# Binder mutations against an Imm-5-like domain-containing protein

The target was an Imm-5-like domain-containing protein from Anaerotignum.

Target sequence: MAKLRKTLGSPTEPAVVALMEGMEGKSKETLTTWAMAYVTEKYLPLVAETPLFAELLEKTKDCMVSSLPLKEWKGLLSEARKASAAEKEPVREAAARAIVTACGTWQTPTNALGFCFYGAAAMAYHQAGTAETKETYDMLATKELEQILASLMQVKTAPDEQAAKLQWNC

Starting minibinder: MTLNLSRAEVLAILERYLSPATIELIREELAEDDDGDGLWFSFWANRDGEPVGWFDIVFSDDGATLDFDPR

The predicted pose of the binder on its target:
């Protein structure tokens, strides 16, 4: 019996290539702020009954402006990551993993791409249920990745912004 | 699939799937964090130029947890 995948999307599809290109030159602050805003709007509603993920989003903002100690934030991130992996419903697991990965961009900017694949899975399973074909999930994942790309294309980069060090391994 | 490994074991695995530049980034991040505890990466795994899955890796002070979502 085939298990649902935790991620959807391919590193070679045009939307993902464009996401990687669009993230180049952006700081970790810019990437994290964008990623958190996107997951708050699109994925947080899918796990709203679990307050931990909204708390992580708030505390990540606090950490980014140095109003929460780094060690305390790392502990919360670890707790939320474990909770996301323990979600039993595929939509909830994928959405939670997307949120945690988006917040994890503050620690490791390369995670900015990772949330996109979890988010694509969350939306595909949310829209179509969990009993569809690979072709259906691939199509829905591509649509979500295109929406994520459109969001990224609206983000502005400050002239003196320090680019994050990124490696996609694609 | 979730594996708990020593840092040496995890790095040996990652070197088979990640570019040298990606490995250098991981080593730099581990060196910058005082103990490397909780440092987290997610990335595509490649074998012979083909993507084979998604790795999610969390380091601790003496090891790492590897979560793999194969294609």
């Amino acid at each position: 019996m085939a298990k649902l995948r935790k991620t959807l999307g391919s590193p070679t599809e045009p939307a993902v290539v464009a996401l990687m290109e669009g993230m180049e030159g952006k700081s970790k602050e810019t990437l994290t702020t964008w990623a958190m805003a996107y997951v708050t709007e699109k994925y947080l509603p899918l796990v709203a009954e679990t307050p931990l993920f909204a708390e992580l989003l708030e505390k990540t903002k606090d950490c980014m402006v140095s109003s929460l100690p780094l060690k305390e934030w790392k502990g919360l991130l670890s707790e939320a990551r474990k909770a996301s992996a323990a979600e039993k419903e595929p939509v909830r697991e994928a959405a939670a993993r997307a949120i945690v990965t988006a917040c994890g961009t503050w620690q490791t900017p390369t995670n900015a791409l990772g949330f996109c694949f979890y988010g694509a899975a969350a939306m595909a399973y949310h829209q179509a249920g969990t009993a569809e074909t690979k072709e259906t999930y691939d199509m829905l994942a591509t649509k979500e990745l295109e929406q994520i790309l459109a969001s990224l294309m609206q983000v502005k980069t400050a002239p003196d912004e320090q680019a994050a060090k990124l490696q996609w391994n694609c | 699939m979730t594996l708990n490994l020593s840092r040496a074991e995890v790095l040996a695995i990652l070197e088979r799937y990640l570019s040298p530049a990606t490995i250098e980034l991981i080593r730099e991040e581990l060196a910058e964090d005082d103990d490397g505890d909780g440092l987290w990466f997610s990335f595509w795994a490649n074998r012979d130029g083909e993507p084979v899955g998604w790795f999610d890796i969390v380091f601790s002070d003496d090891g790492a947890t590897l979560d793999f979502d194969p294609r």

All structures and effects on binding described here were computed, so they are plausible estimates rather than measurements.

## Val58→Asp

Binder Val58, on strand 3, rested against target Arg81. Changing it to aspartate left predicted binding about the same, and the starting sequence remained the working design. Asp58 kept the packing and added a salt bridge to that arginine, a gain perhaps offset by the cost of stripping water from both charges.

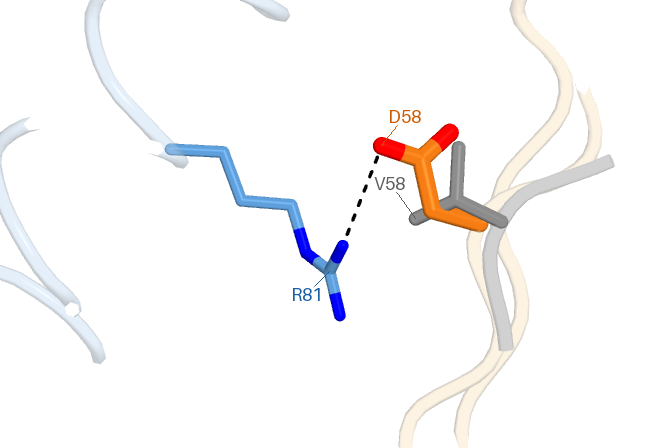
Val58→Asp beside target Arg81, with the old side chain in gray, the new one in orange and target residues in blue. Here and below, any dashes link polar atoms that lie close in one sampled model; the text counts only contacts that most of the models share.

## Asp56→Leu and Asp67→Asn

Binder Asp56 on strand 3 hydrogen-bonded to target Tyr118, while Asp67 on strand 4 formed salt bridges with target Lys6 and Arg97. The mutant carrying Leu56 and Asn67 ranked far worse and was dropped. It could not be placed reliably on the target. Removing negative charge opposite a basic patch was a likely cause, although the two mutations were not separated.

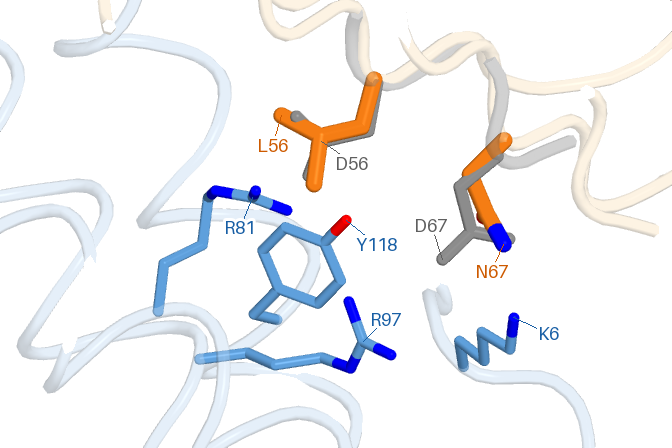
Asp56→Leu and Asp67→Asn laid onto the working design's pose, with target Lys6, Arg81, Arg97 and Tyr118.

## Asp37→Asn and Asp67→Pro

Binder Asp37, a loop residue that grazed target Lys74, became asparagine, and the salt-bridging Asp67 became proline. Together they were predicted to weaken binding and were not kept. Asn37 only brushed target Lys71 and Lys74, and Pro67 held no lasting contact. The lost salt bridges probably mattered, and proline, which lacks a backbone NH, may also have disturbed strand 4.

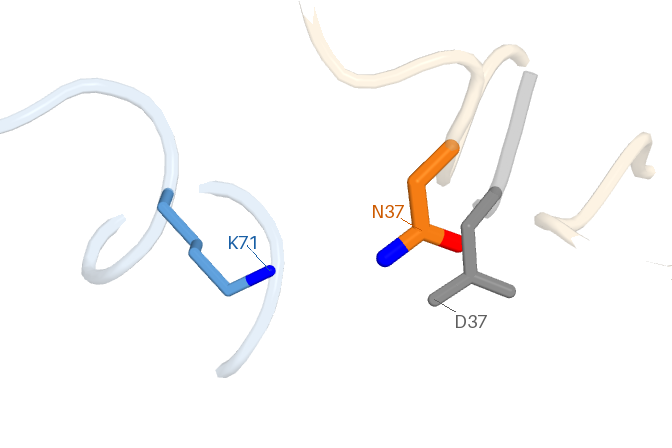
Asp37→Asn with target Lys71.

## Trp44→Ile and Asp69→Thr

Binder Trp44 on strand 2 lay against target Ser10, Pro11, Phe117 and Cys170, its backbone hydrogen-bonded to target Asn169. The binder's loop residue Asp69 hydrogen-bonded to target Lys6 and Thr7. With isoleucine and threonine in their places, the design ranked worse and was set aside. Its binding geometry was too uncertain to read. Shorter side chains may have failed to reach the same partners, but either mutation could have been responsible.

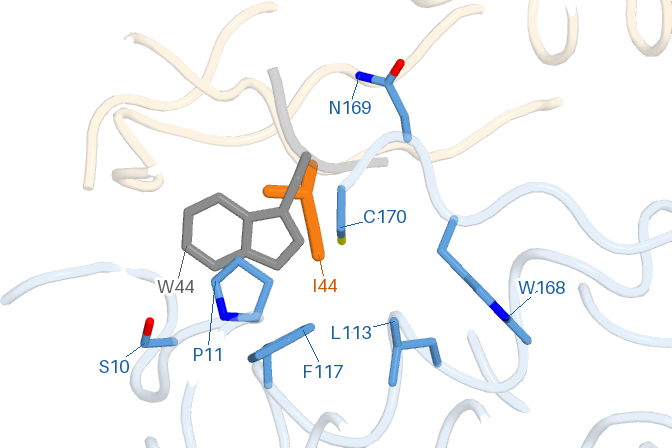
Trp44→Ile with target Ser10, Pro11, Phe117, Asn169 and Cys170.

## Leu25→Phe

On helix 2, binder Leu25 touched target Lys165 and Gln167. Phenylalanine here was predicted to strengthen binding, and this mutant became the working design. Phe25 kept the same partners. Elsewhere, binder Trp44 reached target Gly9, while binder Tyr17 and Ser42 lost backbone hydrogen bonds to the target. The broader ring plausibly covered the methylene stretches of the lysine and glutamine more fully.

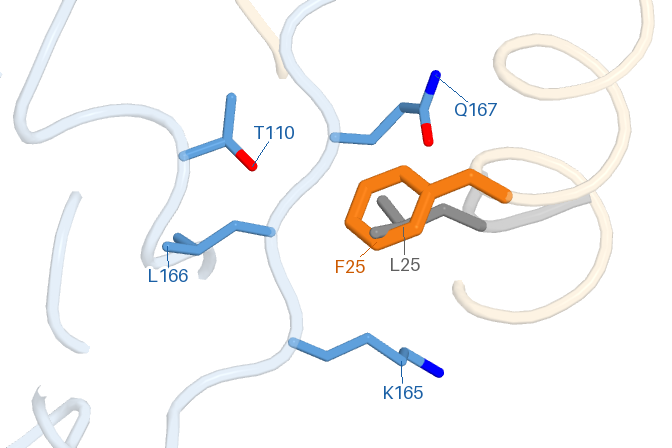
Leu25→Phe with target Thr110, Lys165, Leu166 and Gln167.

## Trp40→Met and Ser42→Val

On strand 2, binder Trp40 sat among target Leu77, Arg81, Val100, Thr101 and Gly104, and binder Ser42 hydrogen-bonded to target Asn111. Replacing them with methionine and valine gave a mutant that ranked far better, and both mutations joined the working design.

Both new residues made backbone hydrogen bonds to target Asn111, and Val42 packed against it and target Thr101. Met40 did not take over the tryptophan's packing in this model. Binder Phe25 gained contact with target Thr110, and binder Asp56 formed a salt bridge with target Arg97. Valine's preference for strands and the removal of a bulky ring may have let the sheet settle more snugly, but the credit belonged to the pair.

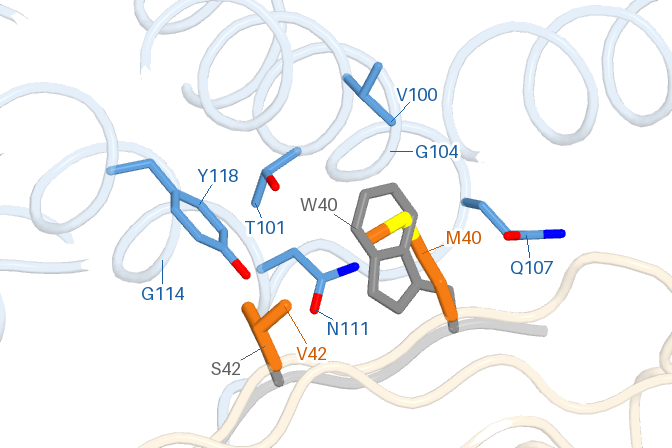
Trp40→Met and Ser42→Val with target Val100, Thr101, Gly104, Asn111 and Gly114.

## Thr22→Tyr and Asn46→Tyr

Binder Thr22 on helix 2 packed against and hydrogen-bonded to target Gln167 and Asn169, and binder Asn46 on strand 2 bonded to the latter's backbone. Tyrosine at both positions weakened predicted binding, so neither was retained. Tyr22 lay along target Gln167, Trp168 and Asn169, and Tyr46 met target Cys170, but the hydrogen bonds were gone. The added packing apparently did not repay that loss.

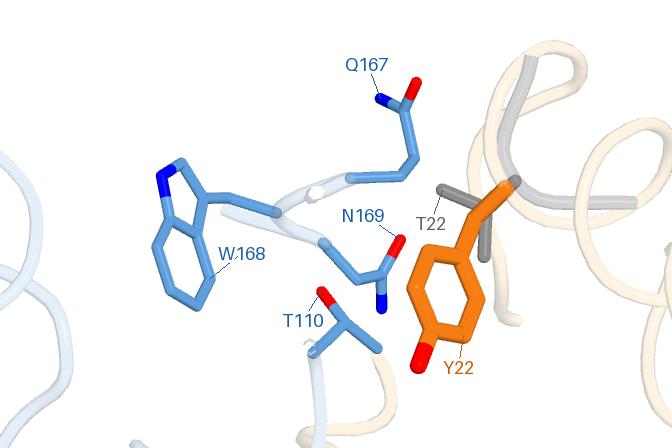
Thr22→Tyr with target Thr110, Gln167, Trp168 and Asn169.

## Ala21→Leu and Thr65→Lys

Binder Ala21 on helix 2 and Thr65 on strand 4 made only glancing contact with target Gln167 and Arg81, respectively. The mutant with leucine and lysine there ranked worse and was discarded. Both new side chains stayed at the fringe, and binder Phe43 lost contact with target Gln167. Lysine near an arginine may have been unfavorable, but the contacts gave no clear explanation.

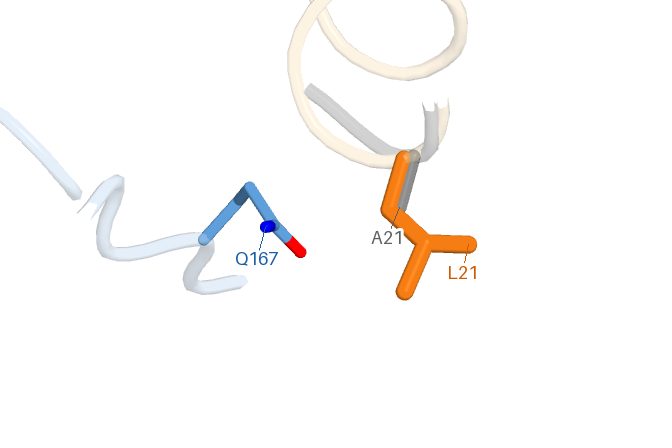
Ala21→Leu with target Gln167.

## Met40→Ser and Asp69→Glu

Binder Met40, whose backbone bonded to target Asn111, became serine, and binder Asp69, which met target Arg5, Lys6 and Thr7, became glutamate. The ranking hardly moved, and the working design stood. Ser40 kept the backbone bond and added hydrogen bonds to target Arg81 and Thr108, while Glu69 formed a salt bridge with target Arg5. Binder Asp56, however, lost its salt bridges to target Arg81 and Arg97, possibly cancelling the gains.

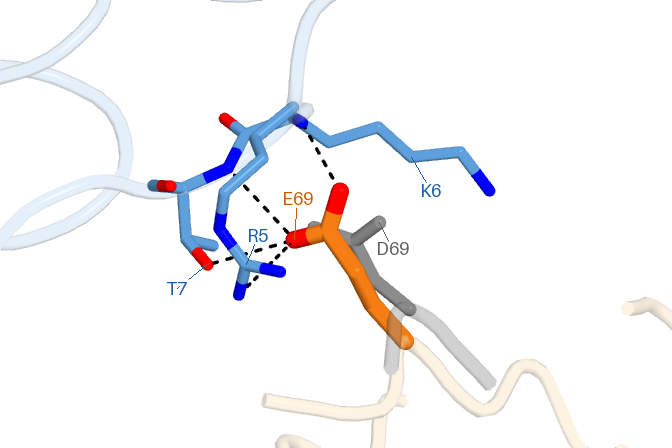
Asp69→Glu with target Arg5, Lys6 and Thr7.

## Leu18→Tyr and Pro51→Asp

The binder's loop residue Leu18 leaned on target Asn169, and its strand 3 residue Pro51 on target Pro11. Mutating them to tyrosine and aspartate was predicted to weaken binding greatly, and the pair was rejected. Each kept its partner, but binder Ser19 lost a hydrogen bond to target Asn169, and binder Phe43 slipped off target Gln167. The larger ring may have displaced the loop, and a carboxylate probably suited the target's nonpolar proline poorly.

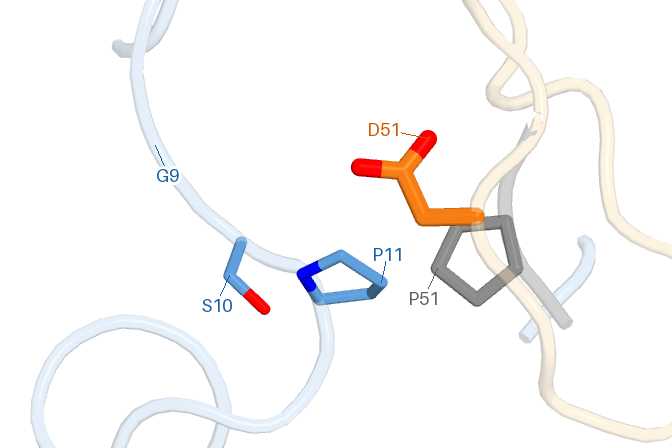
Pro51→Asp with target Gly9, Ser10 and Pro11.

## Phe43→Tyr and Trp44→Pro

On strand 2, binder Phe43 contacted target Thr110, Gln167 and Asn169, while binder Trp44 spanned target Gly9 to Pro11 and Phe117. The Tyr43 and Pro44 mutant ranked far worse and went no further. No dependable arrangement of the complex emerged. Proline removed the large ring and could have disrupted the backbone bond to target Asn169, though the tyrosine hydroxyl may also have contributed.

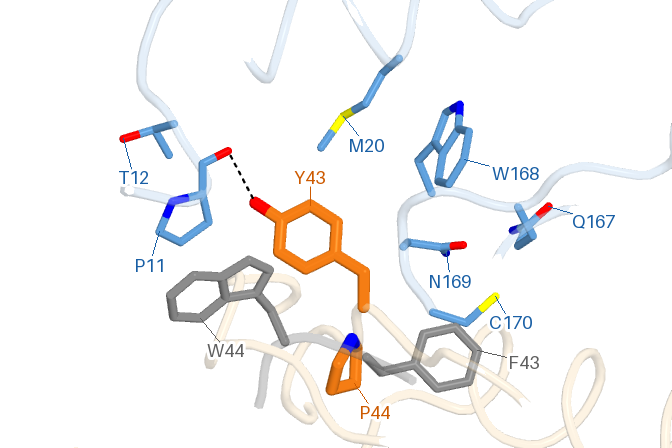
Phe43→Tyr and Trp44→Pro with target Pro11, Gln167, Trp168, Asn169 and Cys170.

## Met40→Gln

Binder Met40, linked through its backbone to target Asn111, was changed on its own to glutamine. Predicted binding was essentially unchanged, and methionine stayed. Gln40 preserved that link and added a hydrogen bond to target Thr101. Together with the serine mutant, this suggested that the backbone mattered more here than the choice among these side chains.

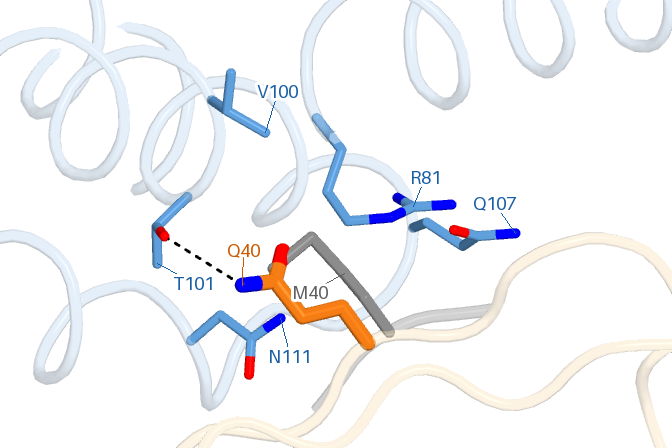
Met40→Gln with target Arg81, Val100, Thr101, Gln107 and Asn111.

## Asn46→Phe and Trp54→Ile

Binder Asn46 hydrogen-bonded to the backbone of target Asn169. On strand 3, binder Trp54 covered target Thr7, Gly114, Phe117 and Tyr118, also hydrogen-bonding to the tyrosine. With Phe46 and Ile54, the mutant ranked better and became the working design.

Phe46 traded the hydrogen bond for packing against target Pro11 and Cys170, whereas the earlier Tyr46 had reached only the cysteine. Ile54 retained target Thr7 and Phe117, and binder Val42 shifted its packing from target Asn111 to Gly114. A better nonpolar fit was a plausible reason, although neither mutation was tested alone.

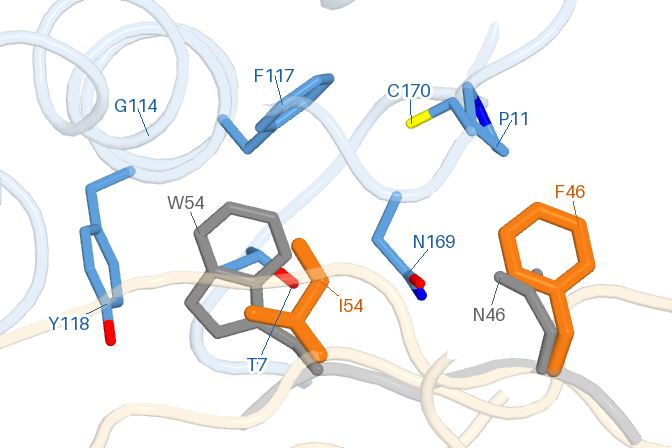
Asn46→Phe and Trp54→Ile with target Thr7, Pro11, Phe117, Tyr118, Asn169 and Cys170.

## Pro51→Phe

Binder Pro51 still rested on target Pro11. Phenylalanine in its place was predicted to weaken binding, so proline remained. Phe51 touched target Ser10 as well as Pro11, but binder Trp44 moved off target Gly9 and Ser10 toward Val16, Met20 and Leu113. The new ring seemed to crowd the tryptophan out of its position.

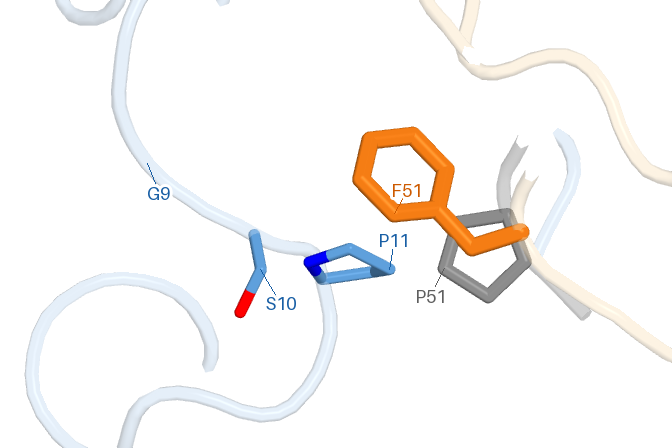
Pro51→Phe with target Gly9, Ser10 and Pro11.

## Glu29→His and Pro51→Phe

Binder Glu29 on helix 2, salt-bridged to target Lys165, became histidine, while Pro51, opposite target Pro11, again became phenylalanine. This combination ranked worse than the working design and was not adopted. His29 lost the bridge and merely skimmed target Gln107 and Thr108, and binder Trp44 again left target Gly9. Since Phe51 alone had been unfavorable, the histidine's share was unclear.

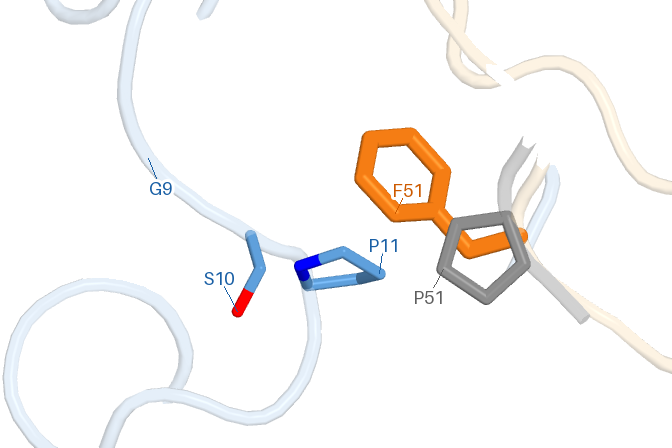
Pro51→Phe in the double mutant, with target Gly9, Ser10 and Pro11.

## Asp33→Ser and Asp37→Ser

In a binder loop, Asp33 formed a salt bridge with target Lys74, and Asp37 lightly touched target Lys74 and Gln107. Serine at both positions made no clear difference to the ranking, and the aspartates were kept. The bridge disappeared, but binder Ser37 and Gly38 gained backbone hydrogen bonds to target Lys74 and Gln107, respectively. These may have compensated, or the bridge may have been worth little.

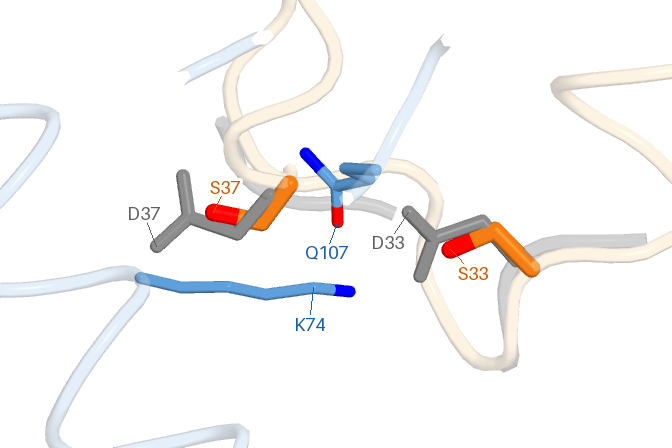
Asp33→Ser and Asp37→Ser with target Lys74 and Gln107.

## Leu25→Phe, Trp40→Met, Ser42→Val, Asn46→Phe and Trp54→Ile

The best design carried these five mutations. It ranked far better than the start, and its interface was predicted with confidence.

Final sequence: MTLNLSRAEVLAILERYLSPATIEFIREELAEDDDGDGLMFVFWAFRDGEPVGIFDIVFSDDGATLDFDPR

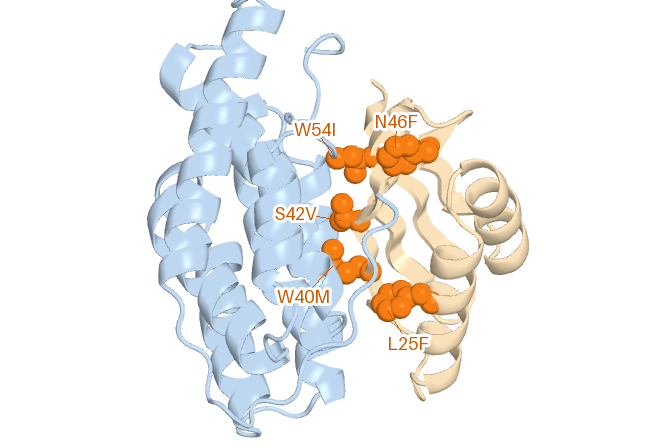
The whole final complex, with the target in pale blue, the binder in pale orange and side chains that differ from the start as orange spheres.

The predictions favored an interface built on binder strand 2, with backbone hydrogen bonds from positions 40 and 42 to target Asn111 and from position 44 to target Asn169. Val42 did well in combination with Met40, which in the final model packed against target Leu77, Arg81, Val100 and Thr101, although glutamine and serine had been tolerated there. Aromatic Phe43, Trp44 and Phe46, with compact Pro51 and Ile54, covered the surface around target Pro11, Phe117 and the C-terminal tail.

Around this core, the favored binder set a small polar Thr22 and an aromatic Phe25 against that tail. It also held acidic side chains at positions 56, 67 and 69, facing target Arg5, Lys6, Arg81 and Arg97, while the acids at binder positions 33 and 37 appeared replaceable.

The predictions argued against proline at binder positions 44 and 67, a smaller residue at 44, neutralizing both 56 and 67, tyrosine at 18 or 22, and enlarging the peripheral 21 and 65. They also disfavored aspartate or phenylalanine at 51. Of these warnings, only the one against Phe51 rested on a mutation tested alone.